Engineer: This site on the putative alkaline shock family protein YloU from Nonomuraea is crowded with arginines, with acidic residues and small hydrophobic patches among them. How does an antibody Fv pack against it while satisfying so much charge?

The target is MTLPAHGVLIPAQRIPAEQRGRTRIEDRVVSSIALQAANEVEQVREVLHRRSPAARVDGDLTTIRVDVALDYPAPVRTIASEIRNHVARRVLELTGLEVAQVDVRVTSLEVRS

The starting binder is VH: QVQLQESGPGLVKPSETLSLTCTVSGFSDDEDDRHWVRQAPGKGLEWLGVIYDDGTTYYNTPFTSRLTISVDTSKNQFSLKLSSVTAADTAVYYCARSDMLGNWHWGQGTLVTVSS VL: EIVLTQSPDFQSVTPKEKVTITCRASQSLGMYLHWYQQKPDQSPKLLIKHVKYLESGIPSRFSGSGSGTDFTLTINSLEAEDAATYYCQQTFDTPWTFGQGTKLEIK

Folding the sequences together gives this model.
């Protein structure tokens, strides 16, 4: 299954606006950085926006999850490791936050037609 | 506060299908992952598989042909079916939910015995 | 799959002593290592996530450390209620796996 690259995900729209004052601005910023960084990795065909937000920041604990489609054939574990490392590095560089986890889910391997 | 409760038969005959349901109560509309884990008597914990909110499943390798995990969002439930059971499948079965921060919330567990 | 080997398998400990339990992974885990406590007839309870982050409600006598393939759970001053089996768990790669367990008993 392949989702469009521009699929409409509206982070922080899961609860009424009054209750969404609990949505942290750091989560949105870190999510945006993480998704862009994942997209920069070679062989990543598409970064999917299925799980929103992609990041959570709780004190000094930062965790990230990204869903990706990769080009087939791909060394999936190698590419996933590159994504984890690159995302963590970019977040650290741009925000100063150490990332405890980048959970990479490879949802599909796509053949170039 | 999220609470999970397993339900289903405690005794299953060999070659039949083990079927369990996990009912979730409390707040449950986050992007939590839903897991099944088991523990054979006197043994350690064994992760069986996960189902994500989008229906995607991943199963531990020995179970890929026998295990089905599914979700019923209208009942706030998720289920396990393990086919062709043997005595080796006797265990306490736990349902669990995990969140992005790495928190895991476990059910109380239910013993399922596979015996004639 | 990633194998987690705990040490020791069993330890009998005097109250107020410091206890360490180790977990060795078959490959580097980064911070994807977590610790659980399980008492008889109870479900596992998360103590520490991501190597060192104490879960809410867990006493500060529990701490975690380590990196790479070697991780340690420390109970700084053992209390009677800490008698339990302890497990490490990795979430670095599927299938997620647990260590074999370390049983602590009170002398």
């Amino acid at each position: 299954m392949t989702l469009p690259a521009h699929g409409v995900l509206i982070p922080a729209q899961r609860i009424p606006a009054e209750q969404r004052g609990r949505t942290r601005i750091e989560d949105r910023v870190v999510s945006s950085i993480a998704l862009q960084a994942a997209n920069e990795v070679e062989q990543v065909r598409e970064v999917l926006h299925r799980r929103s937000p992609a990041a959570r920041v709780d004190g000094d604990l930062t965790t990230i999850r990204v869903d990706v489609a990769l080009d087939y054939p791909a060394p999936v574990r190698t590419i996933a490791s590159e994504i984890r490392n690159h995302v963590a590095r970019r977040v650290l560089e741009l925000t100063g936050l150490e990332v405890a986890q980048v959970d990479v889910r490879v949802t599909s391997l796509e053949v170039r037609s | 506060q999220v609470q999970l409760q397993e339900s289903g038969p405690g005794l299953v005959k060999p070659s039949e299908t083990l079927s369990l349901t996990c009912t979730v109560s409390g707040f449950s509309d986050d992007e939590d992952d839903r897991h099944w884990v088991r523990q054979a008597p006197g043994k350690g914990l064994e992760w069986l598989g996960v189902i994500y909110d989008d229906g995607t499943t991943y199963y531990n390798t020995p179970f890929t042909s026998r295990l089905t995990i599914s979700v019923d969002t209208s009942k706030n439930q998720f289920s396990l079916k393990l086919s062709s059971v043997t005595a080796a499948d006797t265990a306490v079965y736990y349902c669990a939910r995990s969140d992005m921060l790495g928190n895991w919330h476990w059910g109380q567990g239910t013993l399922v015995t596979v015996s004639s | 799959e990633i194998v987690l080997t705990q040490s020791p398998d069993f330890q009998s400990v005097t109250p107020k002593e410091k206890v360490t339990i180790t977990c060795r992974a078959s490959q580097s885990l980064g911070m994807y290592l977590h610790w659980y406590q399980q008492k008889p007839d109870q479900s596992p309870k998360l103590l520490i996530k991501h190597v060192k982050y104490l879960e809410s409600g867990i006493p500060s006598r529990f701490s975690g450390s380590g990196s790479g393939t070697d991780f340690t759970l420390t109970i700084n001053s053992l209390e009677a209620e800490d008698a339990a089996t302890y497990y490490c768990q990795q979430t670095f790669d599927t299938p997620w796996t647990f260590g074999q367990g370390t049983k602590l008993e009170i002398k």

Analyst: Every effect on binding discussed here, like every structure, is predicted by computation rather than measured. H: and L: mark the binder's heavy and light chains, and target residues have no prefix. Numbering is sequential along each chain.

Engineer: Take L:tyrosine 32 to phenylalanine. In CDR-L1, the tyrosine lies against Arg84 and Gln101 and hydrogen-bonds to the Val102 backbone. What happens?

Analyst: Computed binding drops sharply, so the starting design remains our reference, the best so far. The mutant has no reliably predicted placement. Phenylalanine lacks only the hydroxyl, which suggests that a ring here depends on that polar anchor.

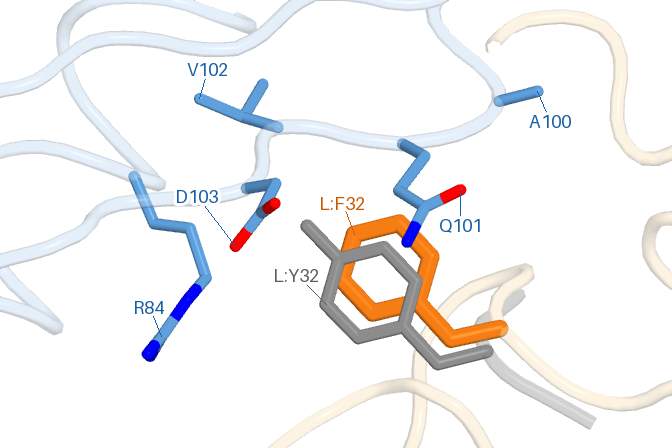
L:tyrosine 32 to phenylalanine near Arg84, Gln101 and Val102, with the old side chain gray, the new one orange and target residues blue. Only one of the repeated predictions is pictured each time, with dashes for its possible hydrogen bonds; a bond that most other predictions lack is treated as absent in the text.

Engineer: What about L:tyrosine 32 to arginine, starting from those same contacts?

Analyst: The calculation disfavors it. Arginine keeps the Gln101 contact and the Val102 hydrogen bond but leaves Arg84, and H:Glu31 loses its salt bridge to Arg65. Keeping a donor may limit the damage, while a positive charge probably sits poorly near Arg84.

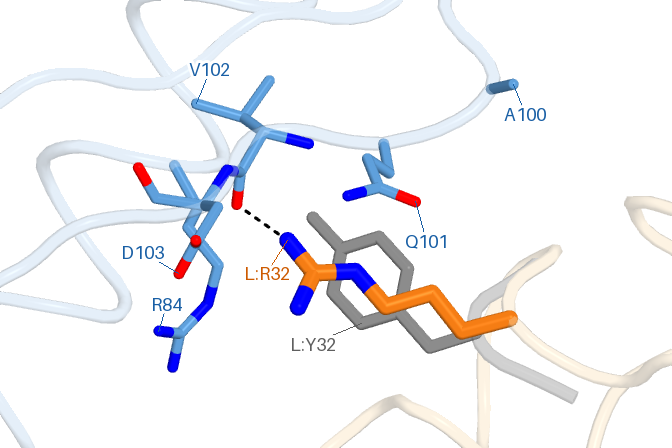
L:tyrosine 32 to arginine, beside Arg84, Gln101 and Val102.

Engineer: And L:tyrosine 32 to alanine?

Analyst: That is predicted to strengthen binding, and it becomes the reference. Alanine touches only Gln101, but the L:Thr91 backbone now hydrogen-bonds to that glutamine and L:Met31 reaches Glu98. Removing bulk may let neighboring residues settle, outweighing the lost Val102 bond.

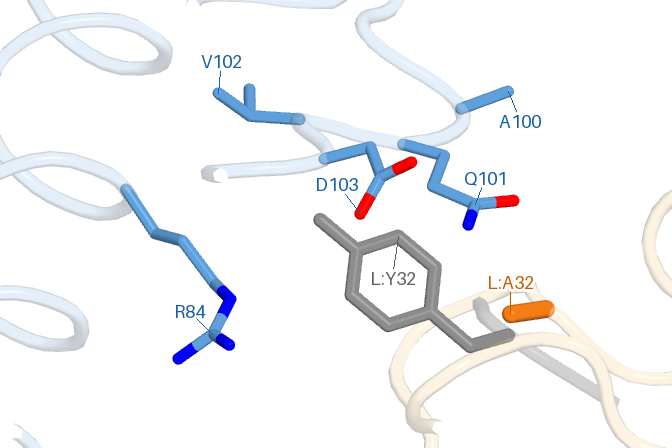
L:tyrosine 32 to alanine, beside Arg84, Gln101 and Val102.

Engineer: With that methyl group against Gln101, how does L:alanine 32 to leucine fare?

Analyst: It is expected to hurt. Leucine still meets Gln101, but Glu98 loses its contacts with L:Met31, L:Lys52 and L:Tyr53. The larger group probably displaces these loops, and new packing around Leu61 does not compensate.

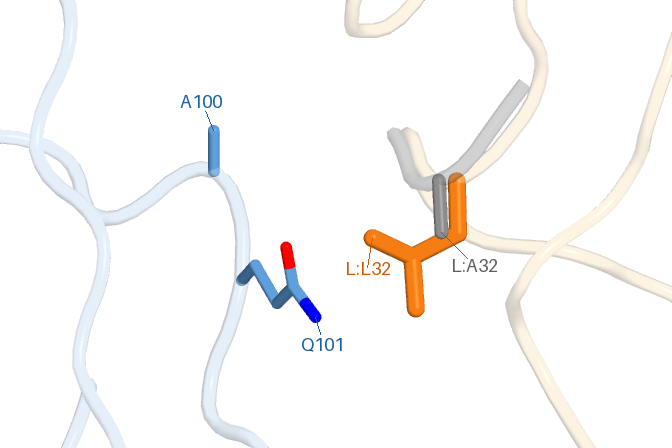
L:alanine 32 to leucine, with Ala100 and Gln101.

Engineer: In CDR-L2, L:His50 rests on Ala100. What does L:histidine 50 to glutamine do?

Analyst: Computed binding goes down. Glutamine also touches Ala100, but the binder shifts and the salt bridge from L:Lys52 to Glu98 disappears. The flat ring may position this loop better than a flexible amide can.

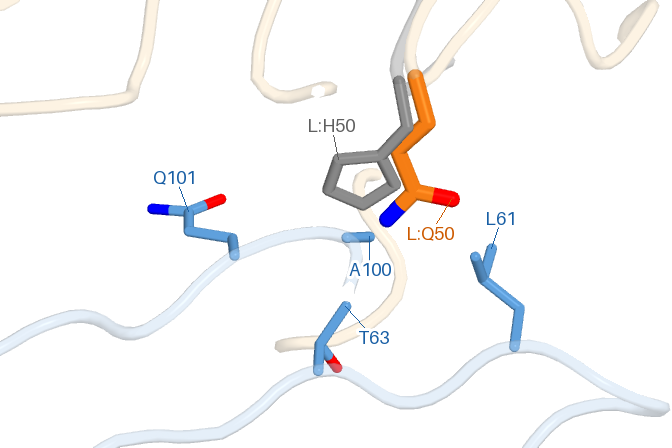
L:histidine 50 to glutamine, among Leu61, Thr63, Ala100 and Gln101.

Engineer: L:Met31 in CDR-L1 spans Glu98 and Ala100. How about L:methionine 31 to valine?

Analyst: The swap is predicted to weaken binding. Valine retains only Ala100, and L:Lys52 again parts from Glu98. A short, branched side chain seems unable to follow the surface as methionine does.

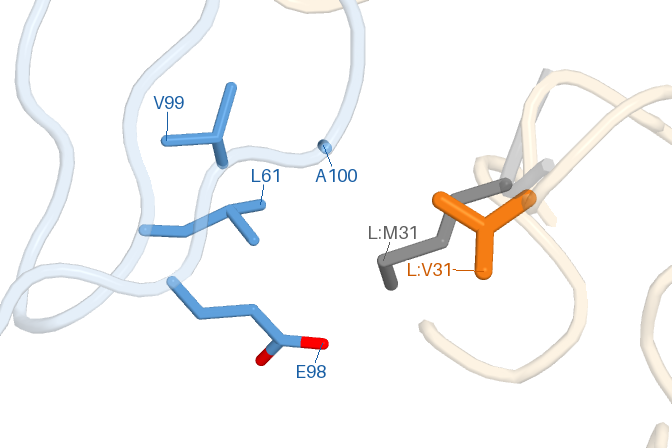
L:methionine 31 to valine, near Leu61, Glu98 and Ala100.

Engineer: In CDR-H1, H:Glu31 forms a salt bridge with Arg56. What follows from H:glutamate 31 to methionine?

Analyst: Computed binding is about level, so the reference stays. Methionine lies against Arg51 instead, while L:Ala32 leaves Gln101. The new packing may offset the lost charge pair, or that pair may contribute little.

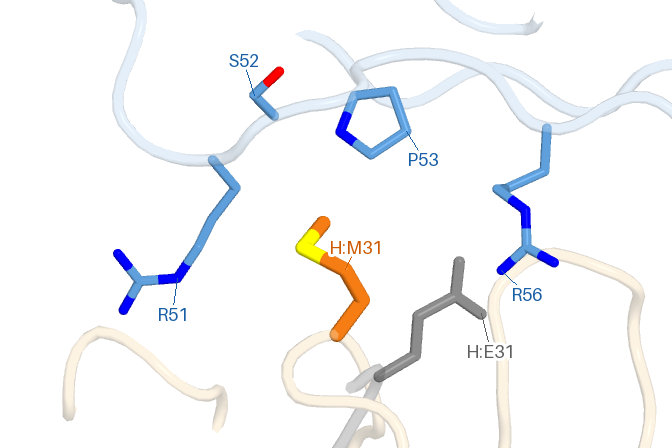
H:glutamate 31 to methionine, with Arg51, Ser52, Pro53 and Arg56.

Engineer: H:Met100 in CDR-H3 contacts Ala55, Arg56, Ile64 and Arg65, and its backbone hydrogen-bonds to Thr63. What about H:methionine 100 to phenylalanine?

Analyst: The calculation shows no real preference, and methionine is kept. The ring preserves those interactions and adds packing against Pro53, Ala54 and Thr63, while H:Leu101 loses Arg56. This strand surface apparently accepts either hydrophobic shape without rewarding the wider coverage.

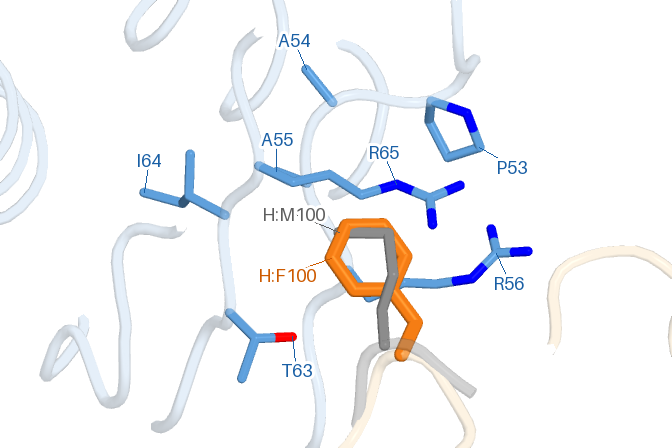
H:methionine 100 to phenylalanine, with Pro53 through Arg56 and Thr63 through Arg65.

Engineer: In CDR-L3, L:Phe92 leans on Arg84, in a target helix. How does L:phenylalanine 92 to tryptophan compare?

Analyst: Predicted binding hardly moves, and the swap is not retained. Tryptophan stays against Arg84 and hydrogen-bonds to it through its own backbone, while H:Asp54 pairs with Arg50. The contacts do not explain why these additions bring no gain.

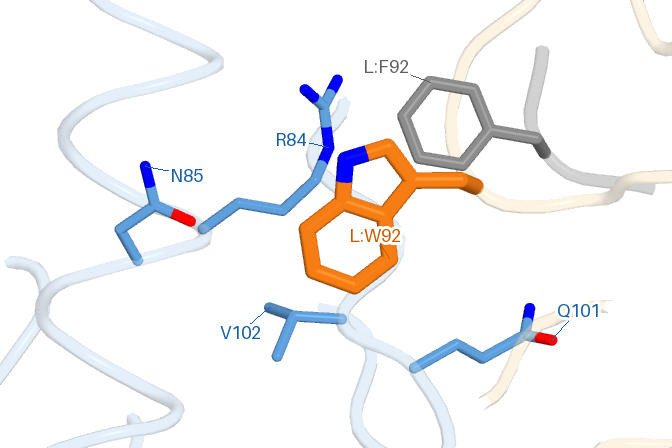
L:phenylalanine 92 to tryptophan, near Arg84, Asn85 and Gln101.

Engineer: H:Asp53 in CDR-H2 only grazes Arg51. What does H:aspartate 53 to tryptophan give?

Analyst: It is expected to make little difference, leaving the reference unchanged. The indole settles against Arg51, while H:Glu31 trades its Arg56 salt bridge for a hydrogen bond to Ser52. Gain and loss plausibly cancel.

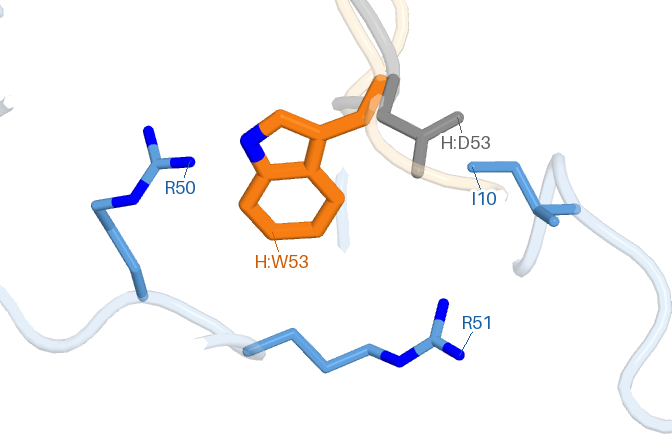
H:aspartate 53 to tryptophan near Ile10, Arg50 and Arg51, with the old binder overlaid on the new pose.

Engineer: Back at the ring against Arg84, what about L:phenylalanine 92 to glutamate?

Analyst: Computed binding stays roughly the same, and phenylalanine remains. Glutamate forms no salt bridge with Arg84 and merely brushes Gln101. Contacts with Glu98 are lost, including the L:Lys52 bridge, but H:Leu101, L:Lys49 and L:His50 gather on Leu61, which may compensate.

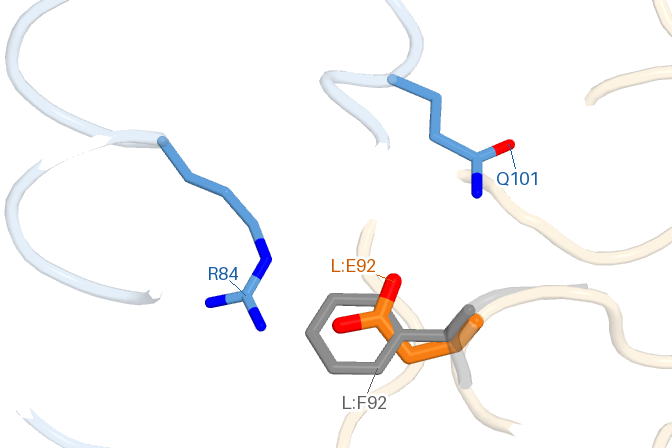
L:phenylalanine 92 to glutamate, with Arg84 and Gln101.

Engineer: H:Met100 has both Arg56 and Arg65 among its packing partners. What happens with H:methionine 100 to aspartate?

Analyst: It is strongly disfavored by the calculation. Aspartate pairs with Arg56 and keeps the Thr63 bond, but gives up Ala55 and Ile64. The binder shifts, H:Asp33 approaches the like-charged Asp103, and the L:Thr91 backbone loses Gln101. This position probably needs nonpolar bulk, which can lie along arginine's hydrocarbon stem, more than it needs charge.

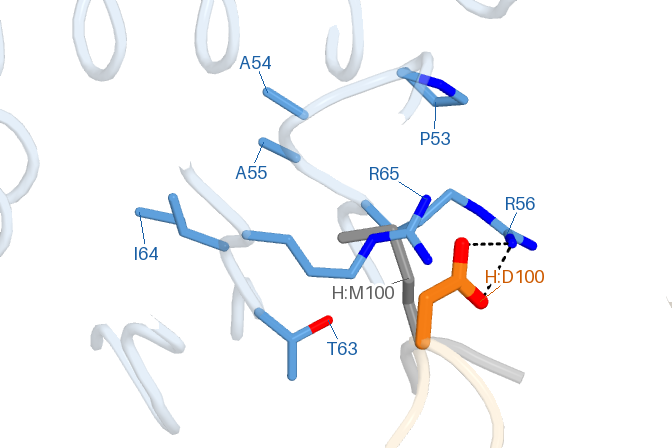
H:methionine 100 to aspartate, among Ala55, Arg56, Thr63, Ile64 and Arg65.

Engineer: L:Tyr53 in CDR-L2 touches Leu61 and hydrogen-bonds to Glu98. How does L:tyrosine 53 to isoleucine fare?

Analyst: Computed binding goes up, and this mutant, which also carries L:Ala32, becomes the reference. Isoleucine keeps Leu61 without the hydrogen bond, and H:Asp54 gains a salt bridge to Arg50. A compact aliphatic group may suit the leucine better, though the distant bridge could also contribute.

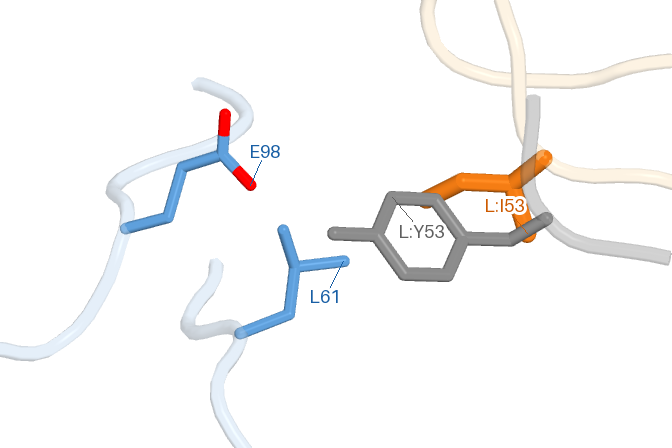
L:tyrosine 53 to isoleucine, beside Leu61 and Glu98.

Engineer: L:Met31 still lies across Glu98 and Ala100. What about L:methionine 31 to phenylalanine?

Analyst: That is expected to hurt. The ring holds only Ala100, L:His50 loses a hydrogen bond to Gln101, and the L:Lys52 bridge to Glu98 breaks. Together with valine, this suggests that methionine's flexible reach matters more than hydrophobicity alone.

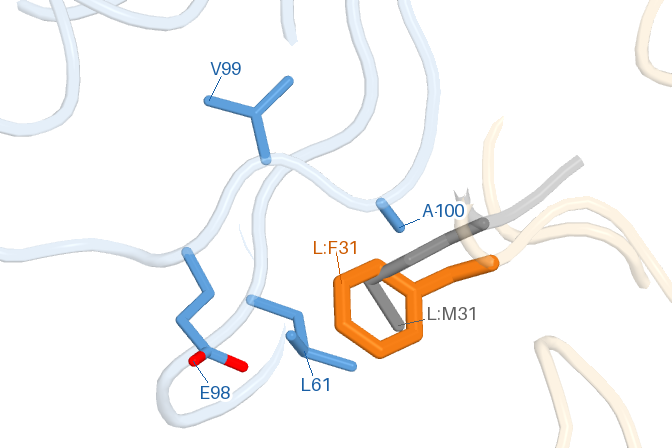
L:methionine 31 to phenylalanine, near Leu61, Glu98 and Ala100.

Engineer: L:Thr91 in CDR-L3 hydrogen-bonds to Gln101 through both backbone and side chain. What does L:threonine 91 to tyrosine do?

Analyst: It is predicted to weaken binding. The backbone bond survives, but packing replaces the side-chain bond, and Gln101 also loses its L:Ala32 contact and L:His50 hydrogen bond. The large ring likely disturbs a close polar arrangement around that glutamine.

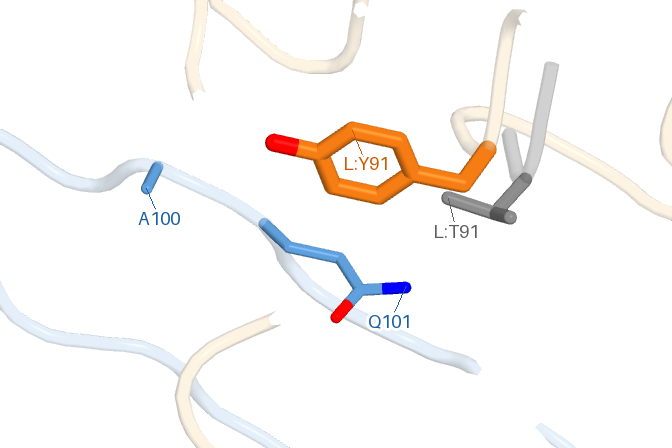
L:threonine 91 to tyrosine, with Ala100 and Gln101.

Engineer: And L:phenylalanine 92 to tyrosine, where the ring rests on Arg84?

Analyst: The calculation favors it, so it joins the reference. Tyrosine lies against Arg84 just as phenylalanine does, so the contacts leave the gain unexplained. A more polar ring edge might suit this charged surface.

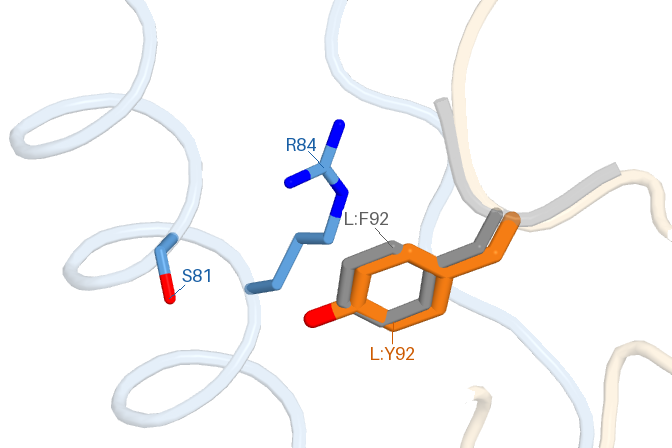
L:phenylalanine 92 to tyrosine, beside Ser81 and Arg84.

Engineer: Which design comes out best overall?

Analyst: The one combining L:Ala32, L:Ile53 and L:Tyr92 with the original heavy chain. It is strongly favored over the start by the calculation, and its interface is modelled with confidence.

Its sequence is VH: QVQLQESGPGLVKPSETLSLTCTVSGFSDDEDDRHWVRQAPGKGLEWLGVIYDDGTTYYNTPFTSRLTISVDTSKNQFSLKLSSVTAADTAVYYCARSDMLGNWHWGQGTLVTVSS VL: EIVLTQSPDFQSVTPKEKVTITCRASQSLGMALHWYQQKPDQSPKLLIKHVKILESGIPSRFSGSGSGTDFTLTINSLEAEDAATYYCQQTYDTPWTFGQGTKLEIK

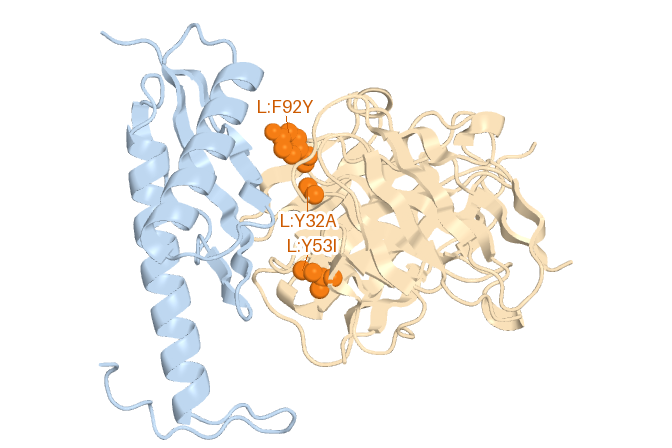
The whole final complex, with the target pale blue, the binder pale orange and side chains that differ from the start as orange spheres.

Engineer: So what does this target want from a binder?

Analyst: The predictions favor hydrophobic packing on the strands, with polar partners close by. At H:100, methionine or phenylalanine covers Ala55, Arg56 and Arg65 while the backbone bonds to Thr63. Around Gln101, they favor a small alanine at L:32, with hydrogen bonds from L:Thr91 and L:His50. They also prefer flexible methionine at L:31 across Glu98 and Ala100, isoleucine at L:53 against Leu61, and tyrosine at L:92 against Arg84.

In the final model, H:Glu31, H:Asp53, H:Asp54 and L:Asp93 pair with target arginines, although the swaps at H:31 and H:53 leave computed binding about level. The bridge from L:Lys52 to Glu98 looks worth preserving, since several disfavored mutants lose it, though a neutral one does too.

The predictions argue against aspartate at H:100, bulky replacements at L:32 or L:91, valine or phenylalanine at L:31, and glutamine at L:50. Even among so many arginines, an added acid is not expected to help merely because its charge is opposite.